Side-chain changes in a nanobody against a Vibrio GGDEF domain protein

The target is a GGDEF domain-containing protein from Vibrio, possibly a single domain of it. The site spans two helices and their neighboring loops.

Target sequence: MDAKHSALKDELTGLYNRRIYNETSFNQAVQGKACSVIAIDGDRIKKINDNLGHSWGDEVIQHIAHSMKDVFRRDDFLIRVGGDEFIVIMPNCSFENANKASEILKRQVTESKVASLGFDVSVSVGVAFKDESESLESVLHKADEKLYEQKAQR

Starting nanobody: EVQLQASGGGFVQPGGSLRLSCAASGSTFSDDNRGWFRQAPGKEREFVSAIFVSGGVTSYYADSVKGRFTISRDNSKNTVYLQMNSLRAEDTATYYCAPPGAILSLNDDSYWGQGTQVTVSS

Modelled complex:
């Protein structure tokens, strides 16, 4: 495993970290291309950490990441941006199909069995689409707005 | 190279049943999760069902097939099945199996290979 590749990966989950945004291969797949984006946030992770300890929060974060790897394509960009926050960037994917996958992800996180935890695991999601002319930064902001709206309803 | 092969299609009358199979060929397939998708004539490709086996077995169904179709896996054969009961004319379609993430590629015609034809007609 080469050191540059390891520098792009989050050690807890094996997902990409934010450094992927700087890679040529990422920018060639995303810049000037239509893409769908999902912003993902683990629900109540602070409460889990406060009540059960950080090792359980880490286990929940790993479960979310594993569910993402199950649901999305190998060539999609699965990114942990910090704490319990994740981004999926899907080149050549419609808004409608990204929404369908996000619903499967939410159910998979909740319904797949995780180590003997005494509490439910869930995520909130925000989905957005960019056409070829829209910047990645703009669509990420739209996805964050949708995520915030969903969290406000909880 | 691992490829997923859908089979078991055919002609059936309304109310009848068919069982489709999704088998992996080639080297060992590392991803055991599977999805079923279909395309009716003149329609867009759509999700039908998926099975996830990590962390226990969970199954998902499109609303149009819930209660009539059952997805299952035979661990010994690395084969996933779609049992289709109470078939209706609107189930007529080419059926495909793929990893569940193929739901993100429904609109990409270059992604999809050969499927198996299911025709429901009296």

All structures and changes in binding described here are predictions, not measurements. Numbering is sequential along each chain, with no antibody scheme.

In the starting binder, F52 of CDR2 lies against target D70, V71, I104 and Q108, while CDR3 reaches target R73 and N97. Each variant is compared with its parent, the best design so far, which stays in place unless stated otherwise.

L106->D in CDR3 is predicted to weaken binding greatly. The leucine rests against target N97, whereas the aspartate variant has no reliable pose. Placing a charge where a nonpolar side chain covers the target probably costs both packing and hydration.

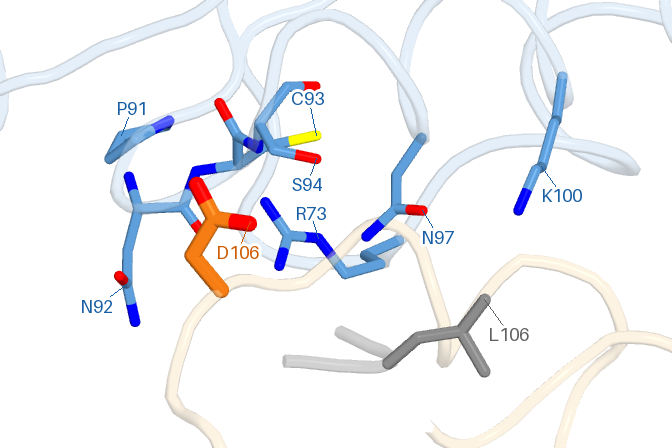
L106->D overlaid on the parent's pose near target N97 and K100, with the old side chain gray, the new one orange and target residues blue. Only one of the repeated predictions is pictured each time, with dashes for its possible hydrogen bonds; the text goes by what most predictions agree on, which may be fewer bonds.

F52->Y in CDR2, with G101->P and I103->V in CDR3, is strongly disfavored by the calculation. In the parent, F52 bridges the two helices, G101 skims target V71 to R73, and I103 meets target K100 and A101. The variant cannot be placed with confidence, leaving the cause unresolved.

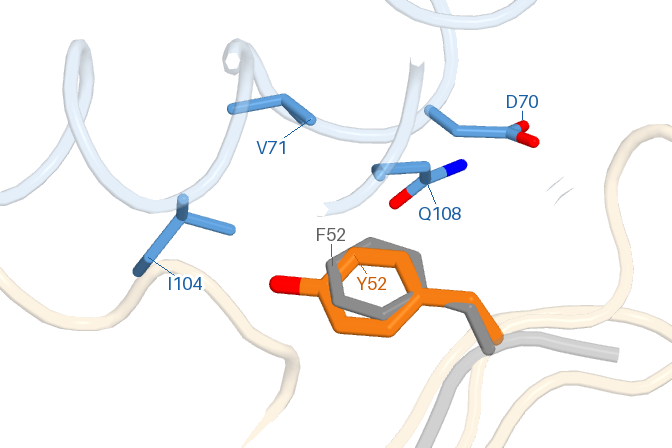
F52->Y among target D70, V71, I104 and Q108.

S30->N in CDR1, G55->L in CDR2 and G101->Q in CDR3 are together predicted to be harmless, but bring no gain and are not kept. Q101 extends along target D70 to R73 and hydrogen bonds to the D70 backbone. These new contacts may be offset, since L55 lacks the glycine's backbone bond to target K113 and binder N107 loses its bond to target N97. N30 makes no lasting contact.

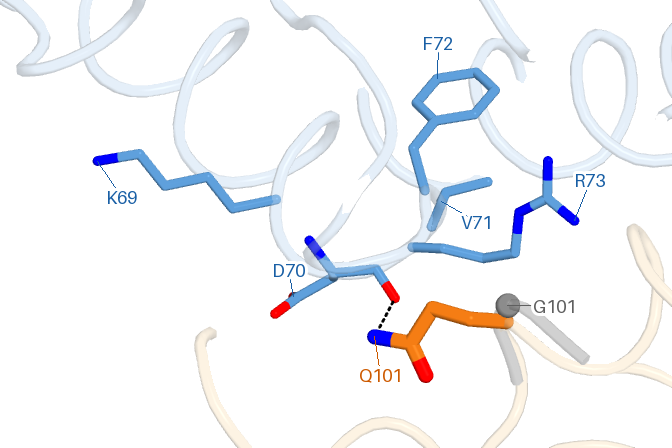
G101->Q beside target D70, V71, F72 and R73.

With S54->K in CDR2 and P100->M and L104->Y in CDR3, predicted binding is much weaker. The parent's S54 hydrogen bonds to target H66 and D70, P100 grazes target D70 and V71, and L104 nestles among target F72, R73, M90, C93 and A101. All three replacements are larger, so crowding may explain why no dependable pose emerges.

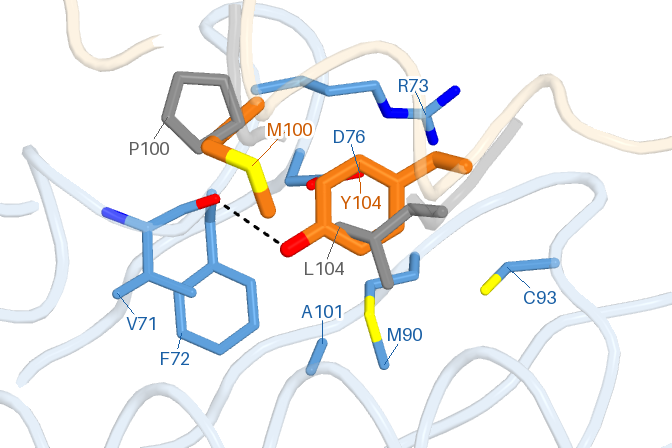
L104->Y and P100->M near target V71, F72, R73 and M90.

F52->L alone is predicted to be very harmful. The bound arrangement becomes uncertain even though leucine is also hydrophobic. This suggests that the surface around target V71 and I104 suits the breadth and flatness of the phenylalanine ring.

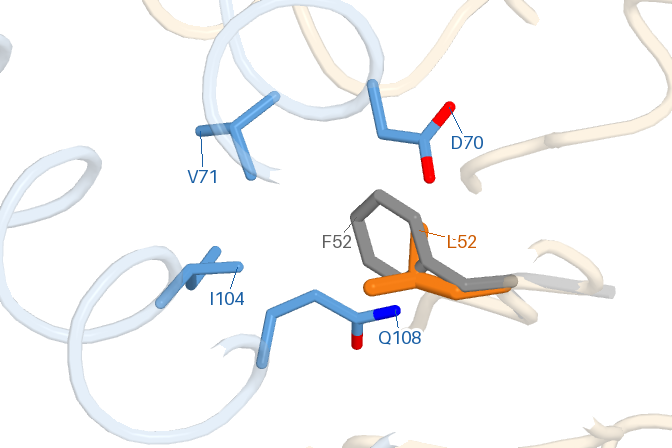
F52->L overlaid on the parent's pose, with target D70, V71, I104 and Q108.

S54->T in CDR2 is disfavored by the calculation. Threonine keeps the hydrogen bond to target D70 and still touches target H66, but no longer bonds to it. The link from binder N107 to target N97 also disappears. The added methyl group may turn the hydroxyl away from an orientation that serves both partners.

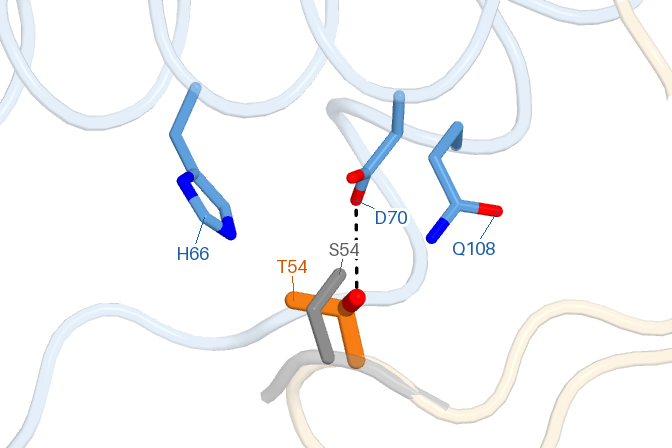
S54->T next to target H66 and D70.

Combining G55->N in CDR2 with L104->I and D108->E in CDR3 is predicted to weaken binding sharply. In the parent, G55 bonds to the backbone of target K113, L104 sits by target M90 and C93, and D108 only brushes target N92. Without a trustworthy model of the new complex, the contacts cannot explain the loss.

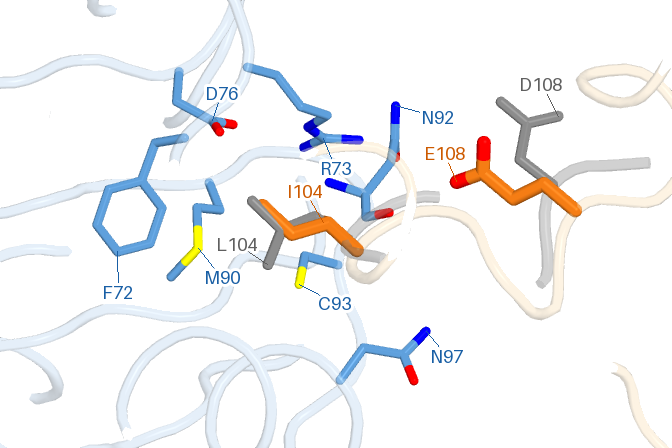
L104->I and D108->E near target R73, M90, N92 and C93.

S30->G in CDR1, with G101->D and S105->N in CDR3, is heavily disfavored by the calculation. Binder S30 and G101 have only marginal contacts in the parent, while S105 hydrogen bonds to target R73. The variant has no well-defined pose, so the effects cannot be separated.

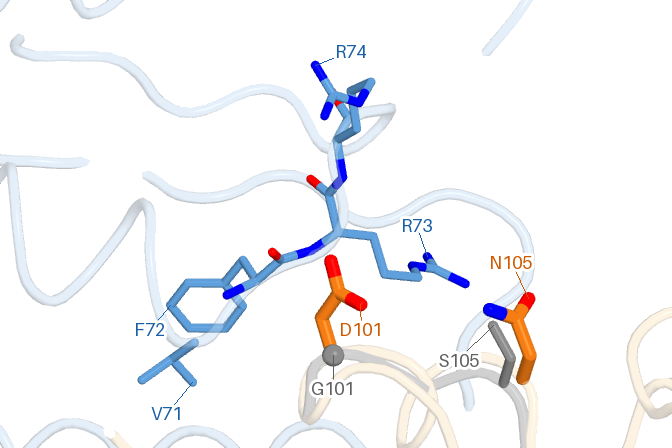
G101->D and S105->N overlaid on the parent's pose, beside target V71 to R74.

G55->R in CDR2 is predicted to strengthen binding, and this variant becomes the parent. In place of the glycine's backbone bond to target K113, arginine hydrogen bonds to target H63 and lies against target H66. Binder T58 also gains contact with target S112. A long side chain with a polar tip seems to engage a part of the helix that glycine cannot reach.

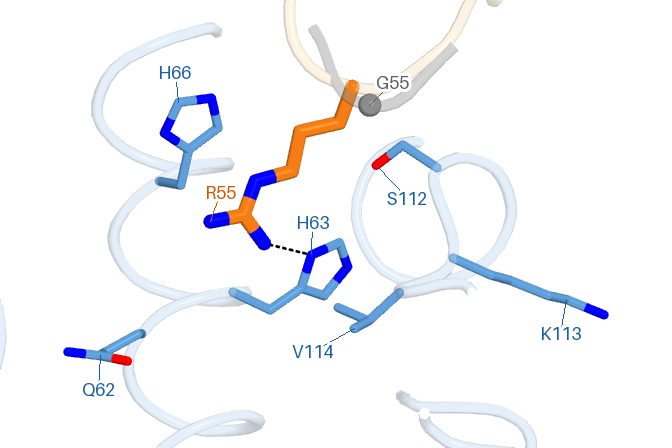
G55->R with target H63, H66, S112 and K113.

With P100->H in CDR3, predicted binding is far weaker. The proline makes only light contact with target D70 and V71, yet the histidine variant cannot be reliably positioned. Proline may hold the loop in shape, or there may be too little room for histidine.

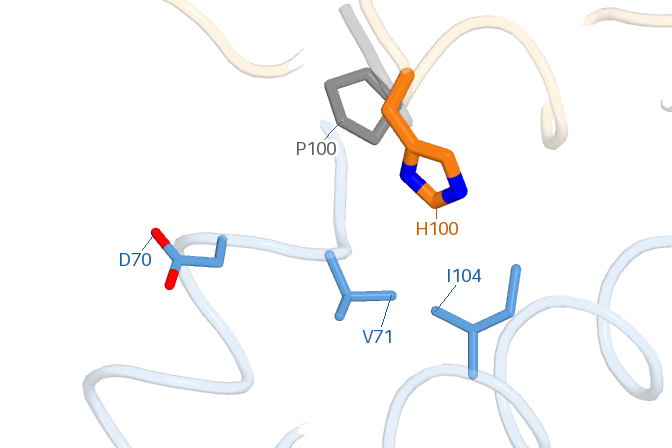
P100->H near target D70, V71 and I104.

F29->S in CDR1, with L104->S and S110->G in CDR3, is predicted to be helpful, and all three changes pass into the parent. S104 gives up the leucine's contacts with target F72, M90, C93 and A101, but stays against target R73, retains its backbone bond there and adds a hydrogen bond to target D76. Framework Y60 gains a bond to the backbone of target R107. Binder positions 29 and 110 have no stable contact before or after. The polar contact at 104 is a plausible cause, though indirect effects of the other changes cannot be excluded.

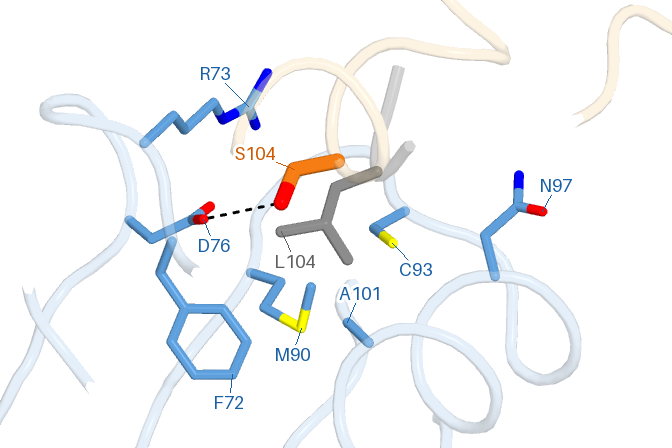
L104->S among target R73, D76, M90 and C93.

D31->T in CDR1, with S104->A and S105->D in CDR3, is predicted to be very harmful. A104 touches target R73 and C93 but has no hydroxyl to offer target D76. D105 replaces a hydrogen bond to target R73 with a salt bridge, while binder N107 loses its bond to target N97. Binder position 31 makes no consistent contact either way.

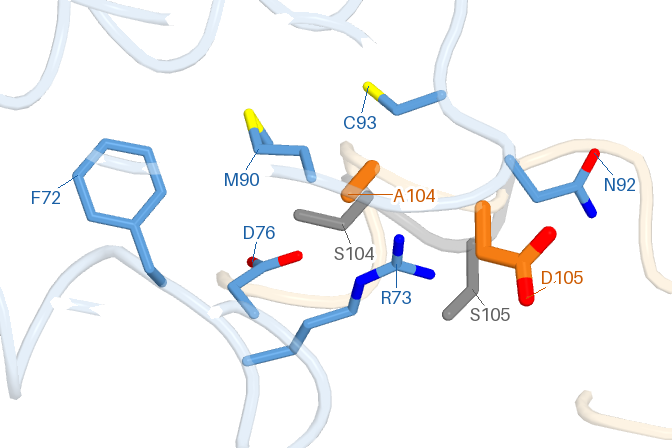
S104->A and S105->D beside target R73, D76 and C93.

On its own, S105->D is predicted to weaken binding. The salt bridge to target R73 forms again, but binder N107 loses its bond to target N97, and binder D31 comes close to the like-charged target D70. These costs apparently outweigh the ion pair. The larger loss in the preceding variant suggests an added penalty from its other changes.

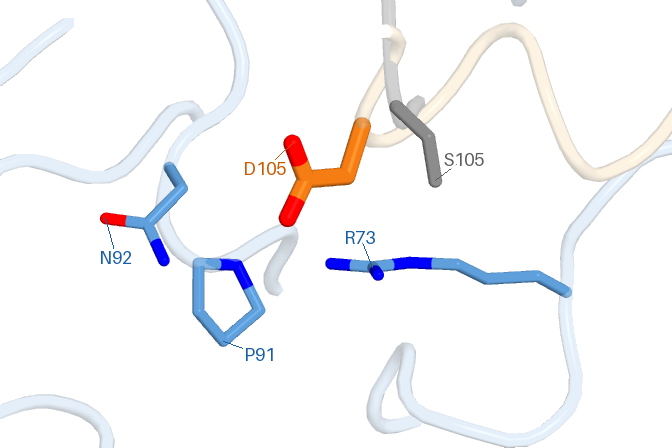
S105->D with target R73, P91 and N92.

F52->T and R55->Q in CDR2, with D108->Y in CDR3, give much weaker predicted binding. These changes remove the ring between the helices and the arginine at target H63 and H66, and no credible pose remains. Loss of the ring is a likely contributor, given the result for F52->L.

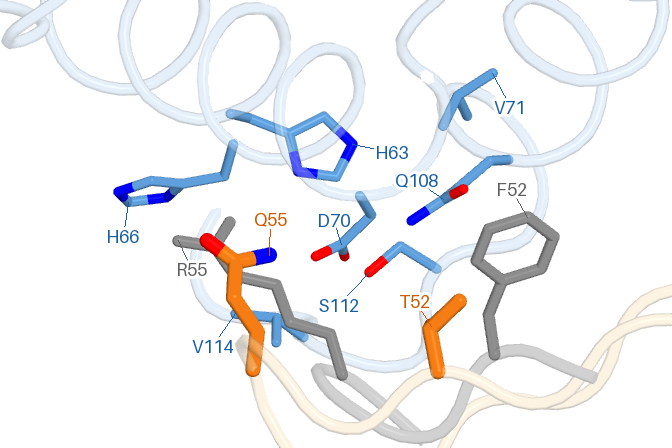
R55->Q and F52->T near target H63, H66, D70 and V71.

I103->V in CDR3, now made alone, is strongly disfavored by the calculation. Valine still contacts target K100 and A101, but the hydrogen bonds from binder S104 to target D76 and from binder N107 to target N97 both vanish. The extra carbon of isoleucine may seat the loop so that its polar neighbors meet their partners.

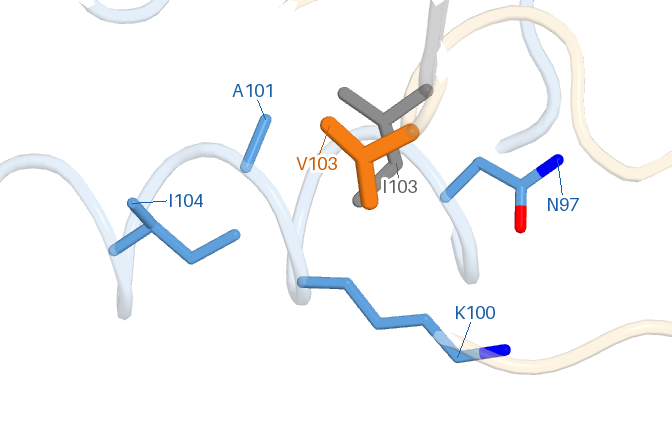
I103->V beside target N97, K100, A101 and I104.

S59->G in CDR2, with P100->V and D108->R in CDR3, is predicted to weaken binding severely. Unlike the aspartate, R108 brings a positive charge close to target R73, which is probably repulsive. G59 loses a faint contact with target R107, and V100 remains marginal. Binder I103 gains contact with target I104, but binder T58 loses its hydrogen bond to target Q108 and its packing against target E111.

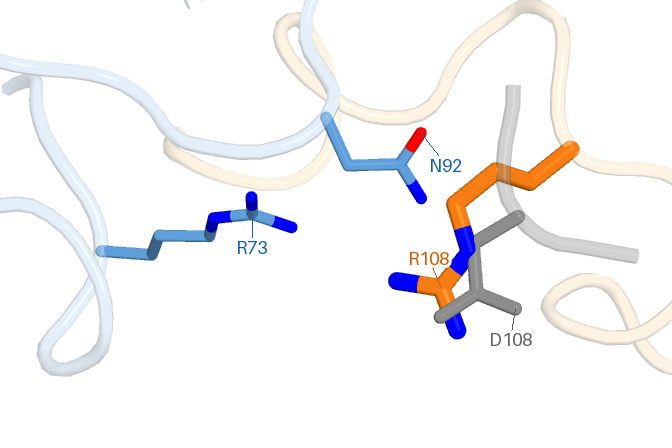
D108->R near target R73 and N92.

With N33->H in CDR1, S59->Y in CDR2 and N107->S in CDR3, predicted binding is much weaker. H33 preserves the hydrogen bond to target D70, and Y59 stays peripheral. S107 lacks the asparagine's bonds to target N97 and the S94 backbone, probably because it is too short. Binder Y60 also loses its bond to the backbone of target R107.

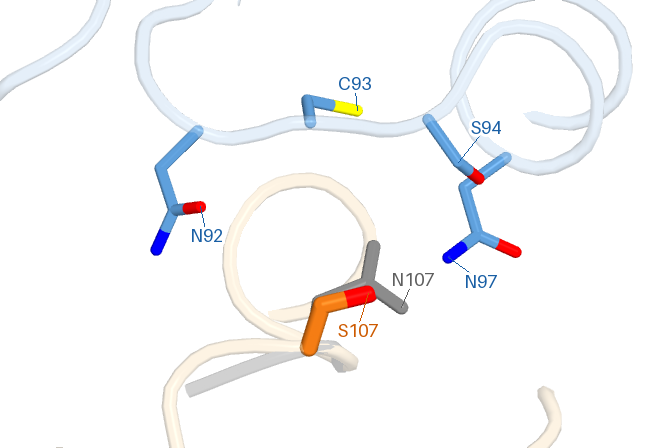
N107->S with target N92, S94 and N97.

S104->L, S105->A and G110->D, all in CDR3, are together predicted to be very harmful. Leucine recovers its original packing but cannot bond to target D76, A105 loses the hydrogen bond to target R73, and D110 has no lasting contact. Binder Y60 and N107 lose their bonds to target R107 and N97, respectively. Restored hydrophobic contact does not appear to compensate for these polar losses.

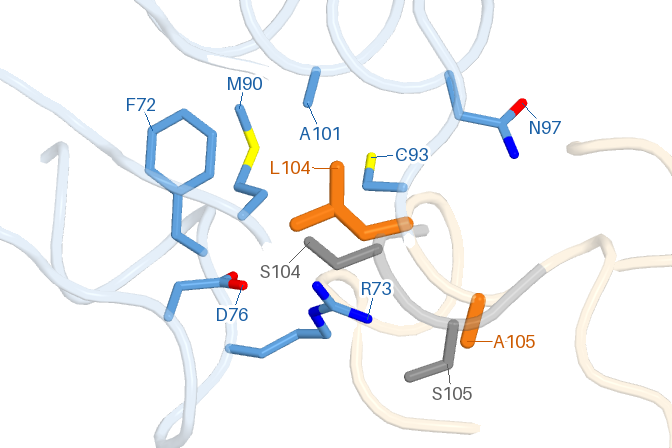
S104->L and S105->A among target F72, R73, D76 and M90.

The best design carries F29->S, G55->R, L104->S and S110->G. Its predicted binding is much stronger than that of the starting nanobody, and its interface is modelled with confidence.

Final sequence: EVQLQASGGGFVQPGGSLRLSCAASGSTSSDDNRGWFRQAPGKEREFVSAIFVSRGVTSYYADSVKGRFTISRDNSKNTVYLQMNSLRAEDTATYYCAPPGAISSLNDDGYWGQGTQVTVSS

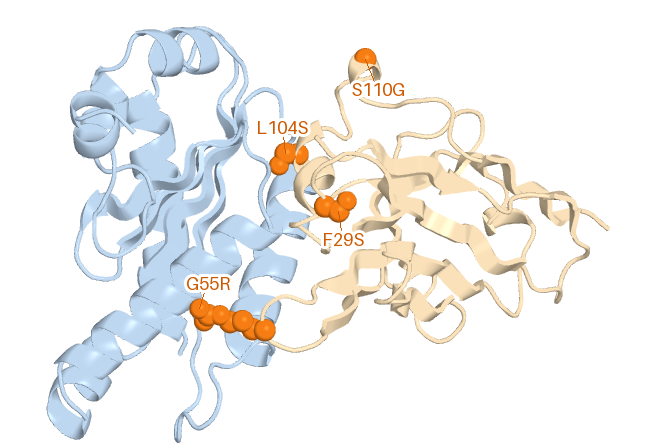
The final complex, with the target pale blue, the binder pale orange and side chains that differ from the start as orange spheres.

The predictions favor a binder that combines closely fitted nonpolar side chains with a spread of hydrogen bonds. In CDR2, they favor phenylalanine at 52 across target V71 and I104, serine at 54 between target H66 and D70, and arginine at 55 reaching target H63. Binder N33, F47, T58 and Y60 add contacts along the helices, though none is varied alone.

In CDR3, the predictions favor proline at 100, isoleucine at 103 and leucine at 106. The preferred loop also has serines at 104 and 105 for target D76 and R73, and asparagine at 107 for target S94 and N97, although the evidence at 104 and 107 comes only from combined changes. The calculation disfavors smaller side chains at 52 or 103, threonine at 54, aspartate at 105 or 106, and probably positive charge near target R73.